# Shaping a minibinder against a TrfB repressor domain protein

The starting design is a 90-residue helical minibinder that lies against a TrfB transcriptional repressor domain protein from Methylococcaceae.

Target: MADADFSRAYAMSPAPEIDNELFERVSRQLRRWSDRSIGVAKSIIIDGLSLSEAASKHDMSPQQANVIRARFVEKADKVRLESFMEREKPKRPNVELDAFKPEILILDEKGYTVEQIISFLAENNVIATATTIRNFLKGN

Starting design: PSEKAIKALSKAIGKAYEKAARIAIEEGLTTEKEIVKFFLGDYFPVPEDEPITANDLRMLFGMNEFSDEELEELAKELFKIVEKAYEELE

In silico complex, binder last:
Amino acid sequence: MADADFSRAYAMSPAPEIDNELFERVSRQLRRWSDRSIGVAKSIIIDGLSLSEAASKHDMSPQQANVIRARFVEKADKVRLESFMEREKPKRPNVELDAFKPEILILDEKGYTVEQIISFLAENNVIATATTIRNFLKGN
Amino acid sequence: PSEKAIKALSKAIGKAYEKAARIAIEEGLTTEKEIVKFFLGDYFPVPEDEPITANDLRMLFGMNEFSDEELEELAKELFKIVEKAYEELE
């Protein structure tokens, strides 16, 4: 009993909240889910029912309700990323830097500074910040 | 996977289907396709790209005494069956 209270508190602290708008957007993408499964997720995430209360309301085991909740949250995380990418475009598409990847790596290996790499790219009509180049080198 | 694990999973799925079918009929569903779709949506509410896992088998079907390795094999086979079932419903 005390462990359930601790688990609930920890889960709420690290997880971003799912509001009604996000819930509905996620639900529309879960076309295979039954109305009952969506209802369980809503009871827990939106209505704030405990796992056992939601399971009882929807005539299922707490274990099944928890699987449903967890899968809904996982999908919500993906929908958040999707929504961000719809609003925002990458400031520096990797395609431009990828075209010069061998040259950037050679310049780095030979001891050229990030500023000198920026100058090389600018001569080739590619604009990059120092942060972008540092991140590119770490990821390659 | 062991014969014991296969039998345990089959028995648990059968019980889950009987319960889901009873609820589906009470809600007014009348065709086999509707009832199967209801069952799949209750017990395999899988986004199109999400696999069935060993943990799903433990939590949904009470397969707690079996190893992760054995359950992952069963989950992969079950996923193939479930995907075929969804394809037949469409």

At the end of the binder's second helix, G41, D42 and Y43 meet target S34, R36, S37 and Q64. The following loop runs past target W33, R71 and K78. In the third helix, D56 pairs with target R71, while M59 and L60 rest against target V67. The first helix reaches target D59 through K19, and the fourth meets target R32 through E83 and Y86.

All structures and changes in binding described here are computer predictions, with nothing measured in the lab. Each new design is built from, and compared with, the working design, which is the best so far.

## The fourth helix and target R32

The first design makes the edit Y86W, and the calculation favors it. Tryptophan lies against target R32 as tyrosine did, and its larger ring may offer the arginine a broader surface. Binder E48 and E90 also gain salt bridges, to target R31 and R32 respectively. W86 enters the working design.

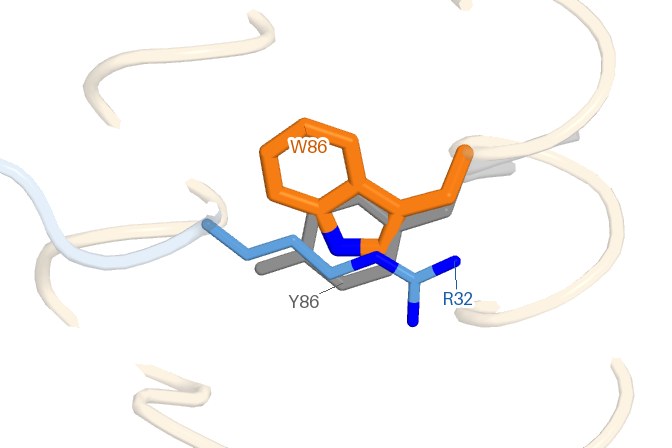
Y86W beside target R32, with the old side chain in gray, the new one in orange and the target in blue. Throughout, dashed lines are the polar contacts of just the one model drawn; some don't hold up in repeat predictions, and the text doesn't count them.

## The central helices and their connecting loop

S10G, I23Y, G41A and L60I together are disfavored. Binder position 10 has no lasting target contact either way, and Y23 adds a hydrogen bond to target D59. A41 presses against target W33 and S34 but loses glycine's backbone hydrogen bond to S37, while I60 no longer reaches target V67. Either loss could matter, though this design cannot separate them.

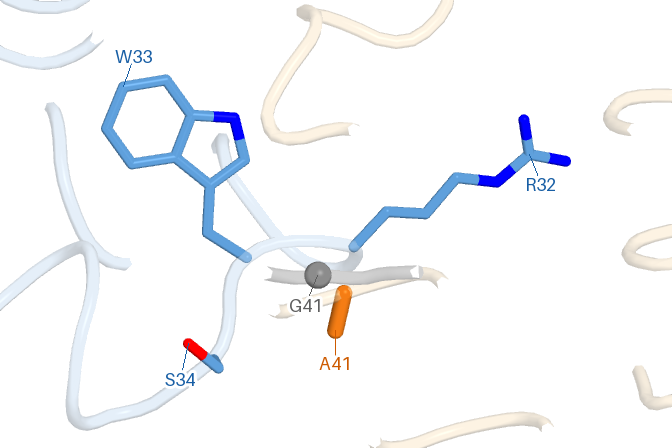
G41A with target R32, W33 and S34.

The calculation strongly disfavors the combination of K19I, G41N, Y43K and M59K. No reliable binding arrangement emerges, so we can reason only from the old contacts. The edits remove the binder's salt bridge to target D59, put a side chain where glycine approached target S34, and place lysines near an arginine-rich surface. Any of these could contribute.

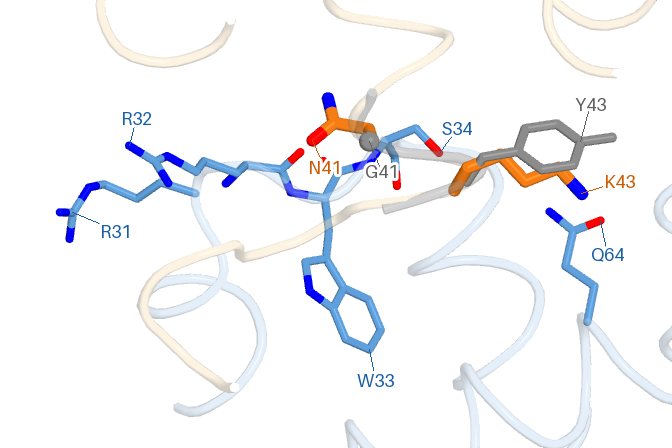
G41N and Y43K, laid onto the earlier pose, near target R32, W33, S34 and Q64.

Next come P45A, E48N, L60G and E83L, a set that is also strongly disfavored. A45 stays against target W33 but gives up proline's backbone hydrogen bond to it and the contact with target I68. N48 and L83 cannot form the salt bridges to target R31 and R32, and G60 scarcely reaches target Q64 and V67. With so much lost at once, no single edit can be blamed.

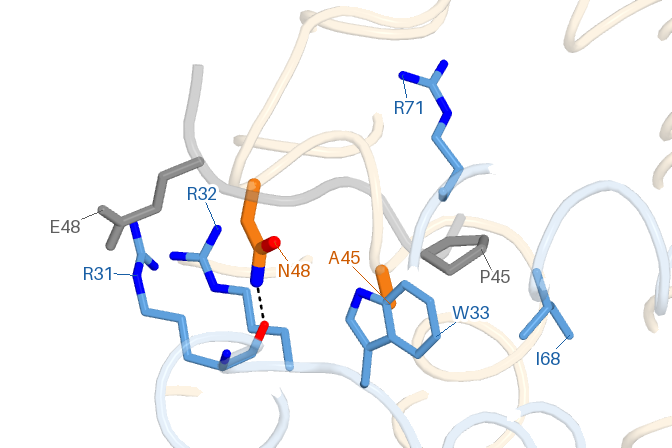
P45A and E48N with target R31, R32, W33, I68 and R71.

D56R alone is heavily disfavored by the calculation. Binder D56 formed a salt bridge with target R71, and with arginine in its place the model cannot settle on a dependable pose. The likely reason is that an attractive charge pair has become a repulsive one.

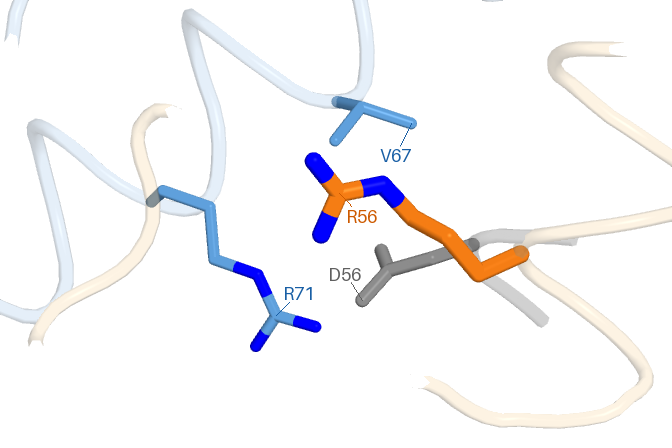
D56R beside target V67 and R71.

With P47D, the calculation favors the new design. The aspartate only grazes target R32, and binder E48 loses its salt bridge to target R31. However, binder P45 now lies against R32, and the backbone of binder V46 hydrogen-bonds to it. Removing the proline may let the loop settle differently, and an added negative charge should suit the basic surroundings. D47 is carried forward.

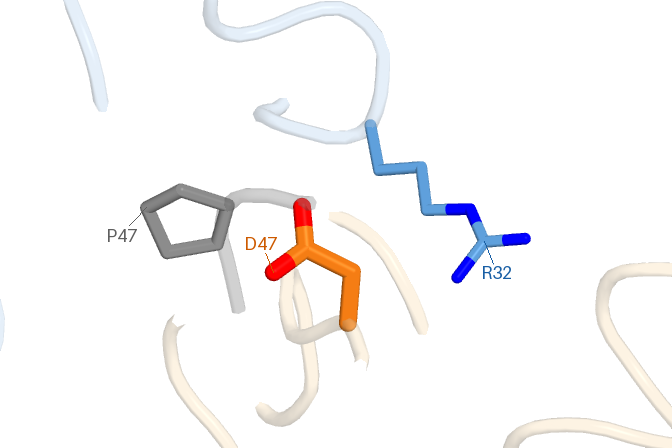
P47D near target R32, with the old binder laid onto the new pose.

A design combining D42E, D47G, T53F and E83Q is strongly disfavored. It yields no trustworthy pose from which to read contacts. The edits lengthen the acid facing target R36, remove the binder's negative charges at 47 and 83, and add a bulky ring at 53, which had no lasting target contact. Their individual effects remain unresolved.

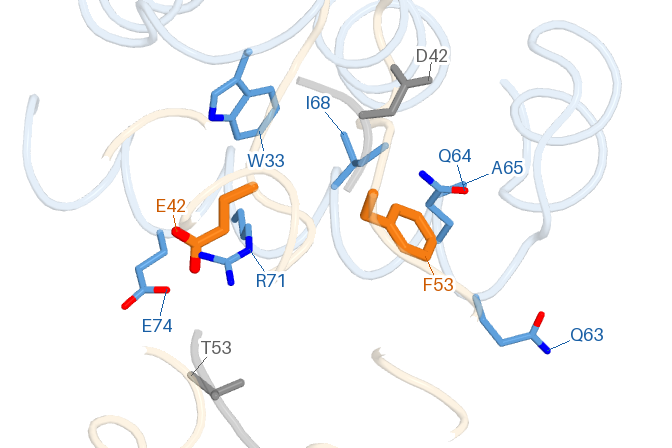
D42E and T53F, laid onto the earlier pose, near target W33, Q63, Q64, I68 and R71.

The calculation disfavors the single edit D42G. Glycine keeps the backbone hydrogen bond to target Q64, but the hydrogen bond to target S34 and the salt bridge to target R36 vanish with the side chain. Neighboring binder G41 also loses a backbone hydrogen bond to S34. The acid at 42 therefore appears to help anchor the end of this helix.

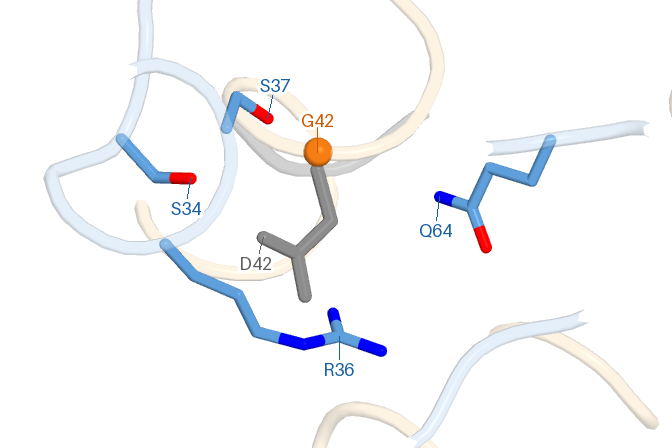
D42G with target S34, R36, S37 and Q64.

V46D is disfavored as well. The backbone hydrogen bond to target R32 survives, and binder Y43 even gains a hydrogen bond to target Q64, so the contacts do not explain the result. The aspartate finds no salt bridge, and one possibility is that it sheds water without compensation. The working design keeps V46.

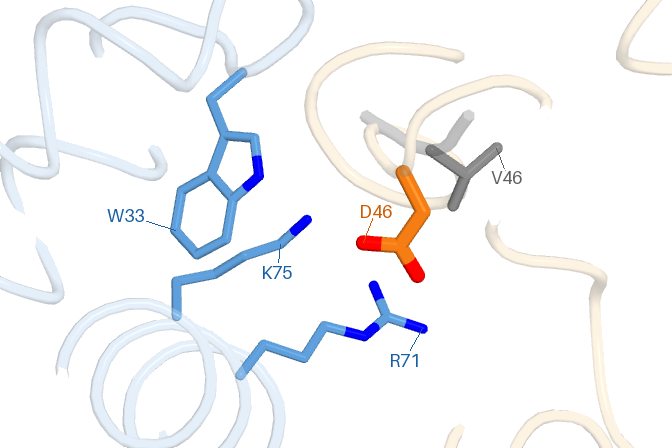
V46D near target W33, R71 and K75.

G41M comes out strongly disfavored. Methionine adds contact with target R32, W33 and S34 and keeps backbone hydrogen bonds to S34 and S37, but the following loop changes partners. Binder P45 and V46 lose target R32 and binder E50 loses target K78, although V46 gains target R71 and D47 gains target K75. A side chain at 41 may disturb a close backbone fit, which is consistent with the disfavored designs containing alanine or asparagine here.

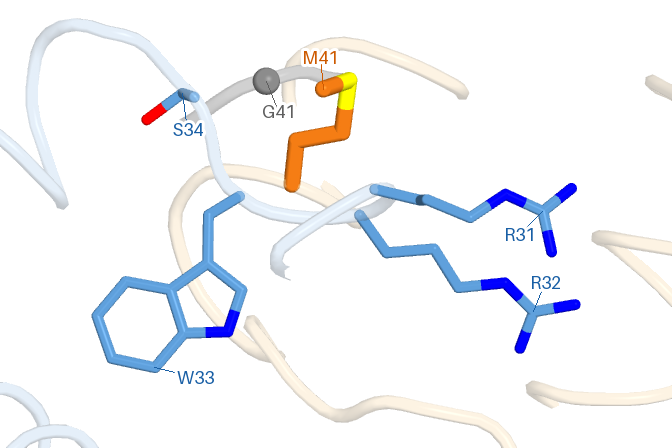
G41M with target R31, R32, W33 and S34.

## The fourth helix at position 83

The calculation favors E83V. This edit gives up a salt bridge to target R32, and valine makes no lasting target contact. Meanwhile binder D47 forms salt bridges with target R31 and K75, and V46 settles against target R71, while P45 leaves R32. The benefit may be indirect, through the seating of the loop. Because E83L and E83Q came with other edits, they cannot tell us whether valine is special. V83 joins the working design.

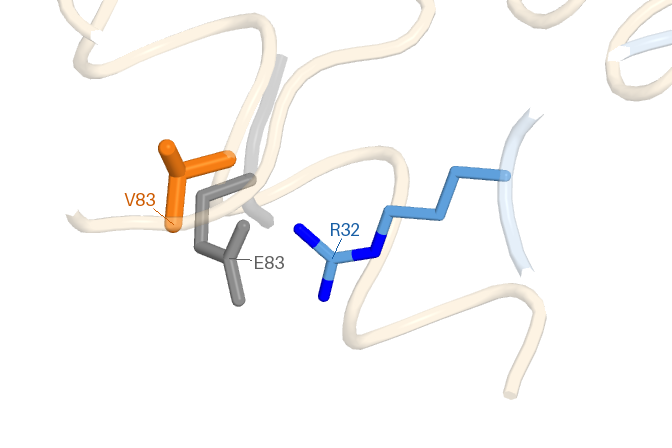
E83V near target R32.

## The contacts around target R36 and R71

F38L, D42E, D56E and I81A are favored as a group. Binder E42 keeps the aspartate's polar contacts and also lies against target S34, while E56 keeps the salt bridge to target R71 and adds contact with target V67. L38 gives up phenylalanine's contact with target R36 and just brushes S34, and position 81 stays clear of the target.

The longer acids plausibly add packing while preserving charge pairing, but no edit is isolated, and D42E also appeared in a strongly disfavored combination. All four edits are carried forward.

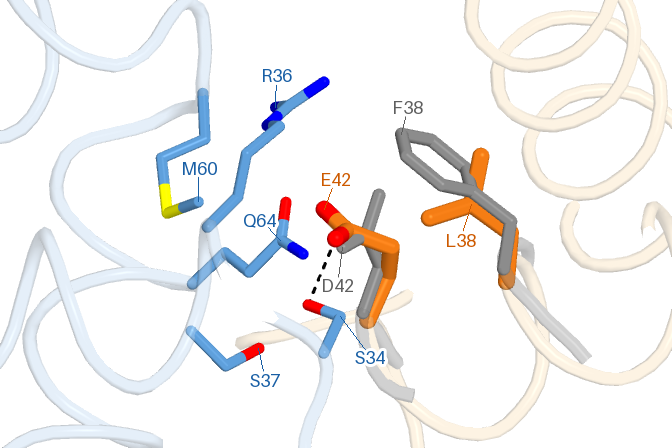
D42E and F38L with target S34, R36, S37, M60 and Q64.

For E56W, the calculation is strongly unfavorable. Tryptophan rests against target V67 and R71 but cannot form the salt bridge. Binder V46 also loses R71, and binder E50 loses target K78. Taken with D56R, this suggests that position 56 needs a negative charge, for which extra surface is no substitute.

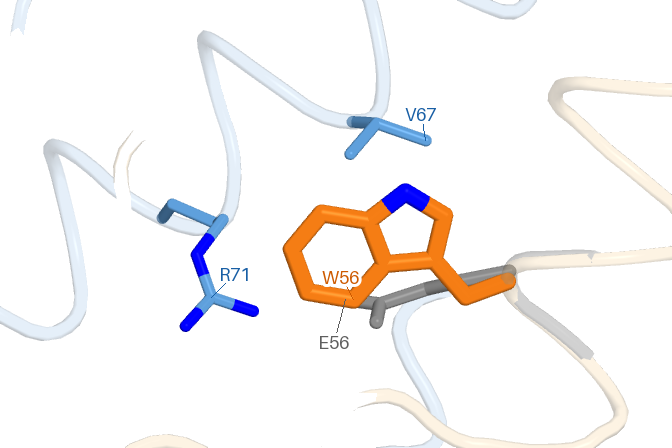
E56W beside target V67 and R71, with the old binder laid onto the new pose.

The design with E26K, L38F, E42D and E50Q is disfavored. Binder position 26 stays away from the target, F38 regains target R36, and D42 keeps its polar contacts but fits less closely against target S34. Q50 trades salt bridges with target K75 and K78 for hydrogen bonds to target R71, and binder K19 loses its salt bridge to target D59. The lost charge pairs are a plausible cause, but the reversions at 38 and 42 may also contribute.

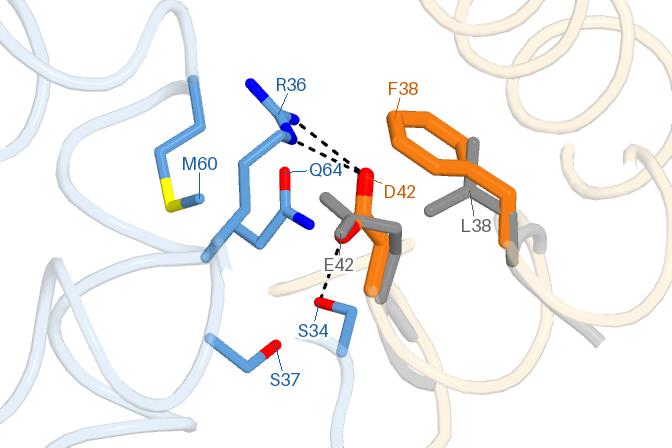
E42D and L38F with target S34, R36, S37, M60 and Q64.

## The loop beside target R71 and K78

The calculation disfavors D49E, even though the charge is unchanged. Binder D49 forms a salt bridge with target K78, whereas glutamate hardly reaches it. Binder V46 and P51 also lose their contacts with target R71. The shorter acid seems to fit the geometry of this loop better, so the working design keeps it.

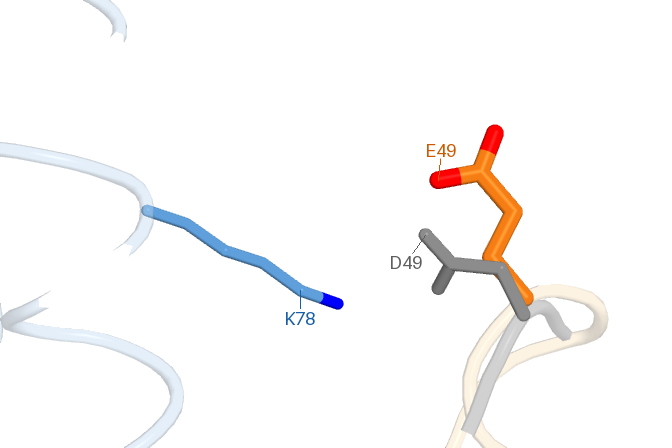
D49E beside target K78.

I52W is strongly disfavored by the calculation. Both residues make only glancing contact with target R71, and the losses appear elsewhere: binder V46 leaves R71, while D47 and D49 lose their salt bridges to target K75 and K78. The large ring probably displaces the loop, showing how a residue with little direct contact can still matter.

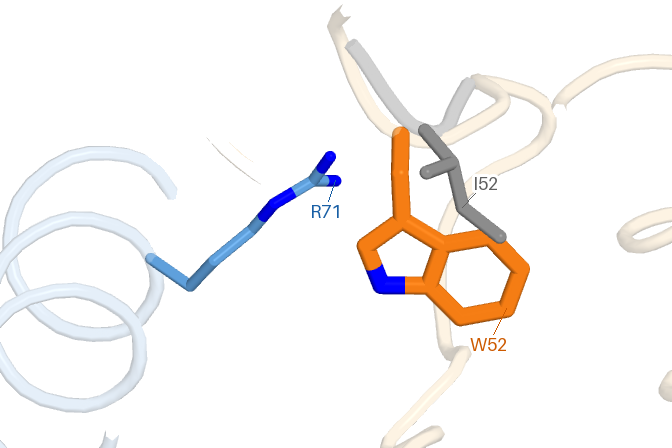
I52W near target R71.

## What the target wants

The best design overall carries F38L, D42E, P47D, D56E, I81A, E83V and Y86W. The calculation strongly favors it over the start and predicts its interface with confidence.

Final design: PSEKAIKALSKAIGKAYEKAARIAIEEGLTTEKEIVKLFLGEYFPVDEDEPITANELRMLFGMNEFSDEELEELAKELFKAVVKAWEELE

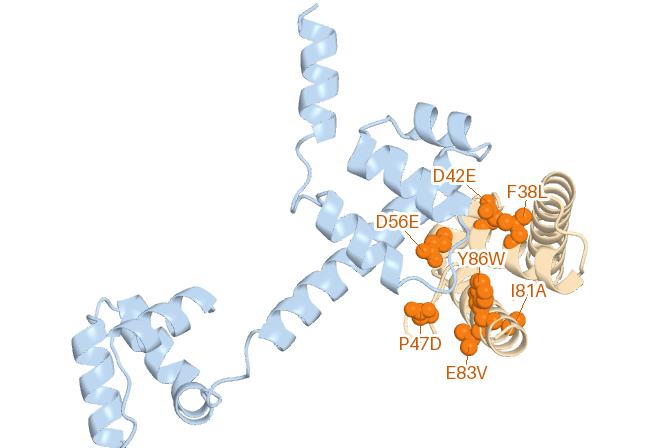
The final complex, with the target in pale blue, the binder in pale orange and the side chains that differ from the start as orange spheres.

The predictions favor a binder that places acids precisely against this basic surface. Single edits support an acid at binder position 42, facing target S34 and R36, and another at 56, facing target R71. Both are glutamate in the best design. In the loop, aspartate is favored over proline at 47 and over glutamate at 49, where these residues meet target K75 and K78. Binder E48, E50 and E90 supply further salt bridges, and K19 pairs with target D59, though none is tested alone.

Shape matters alongside charge. The predictions favor glycine at binder position 41 against target S34 and S37, valine at 46 beside target R71, and tryptophan at 86 against target R32. Binder P45 covers target W33, and M59 and L60 cover target V67, but these are changed only in combinations.

The calculation argues against stripping the side chain from 42, putting a positive or aromatic residue at 56, and adding bulk at 41 or 52. Nor does it reward every acid, since valine is preferred to aspartate at 46 and to glutamate at 83. Negative charge appears to help most where it reaches a partner and leaves the loop well seated.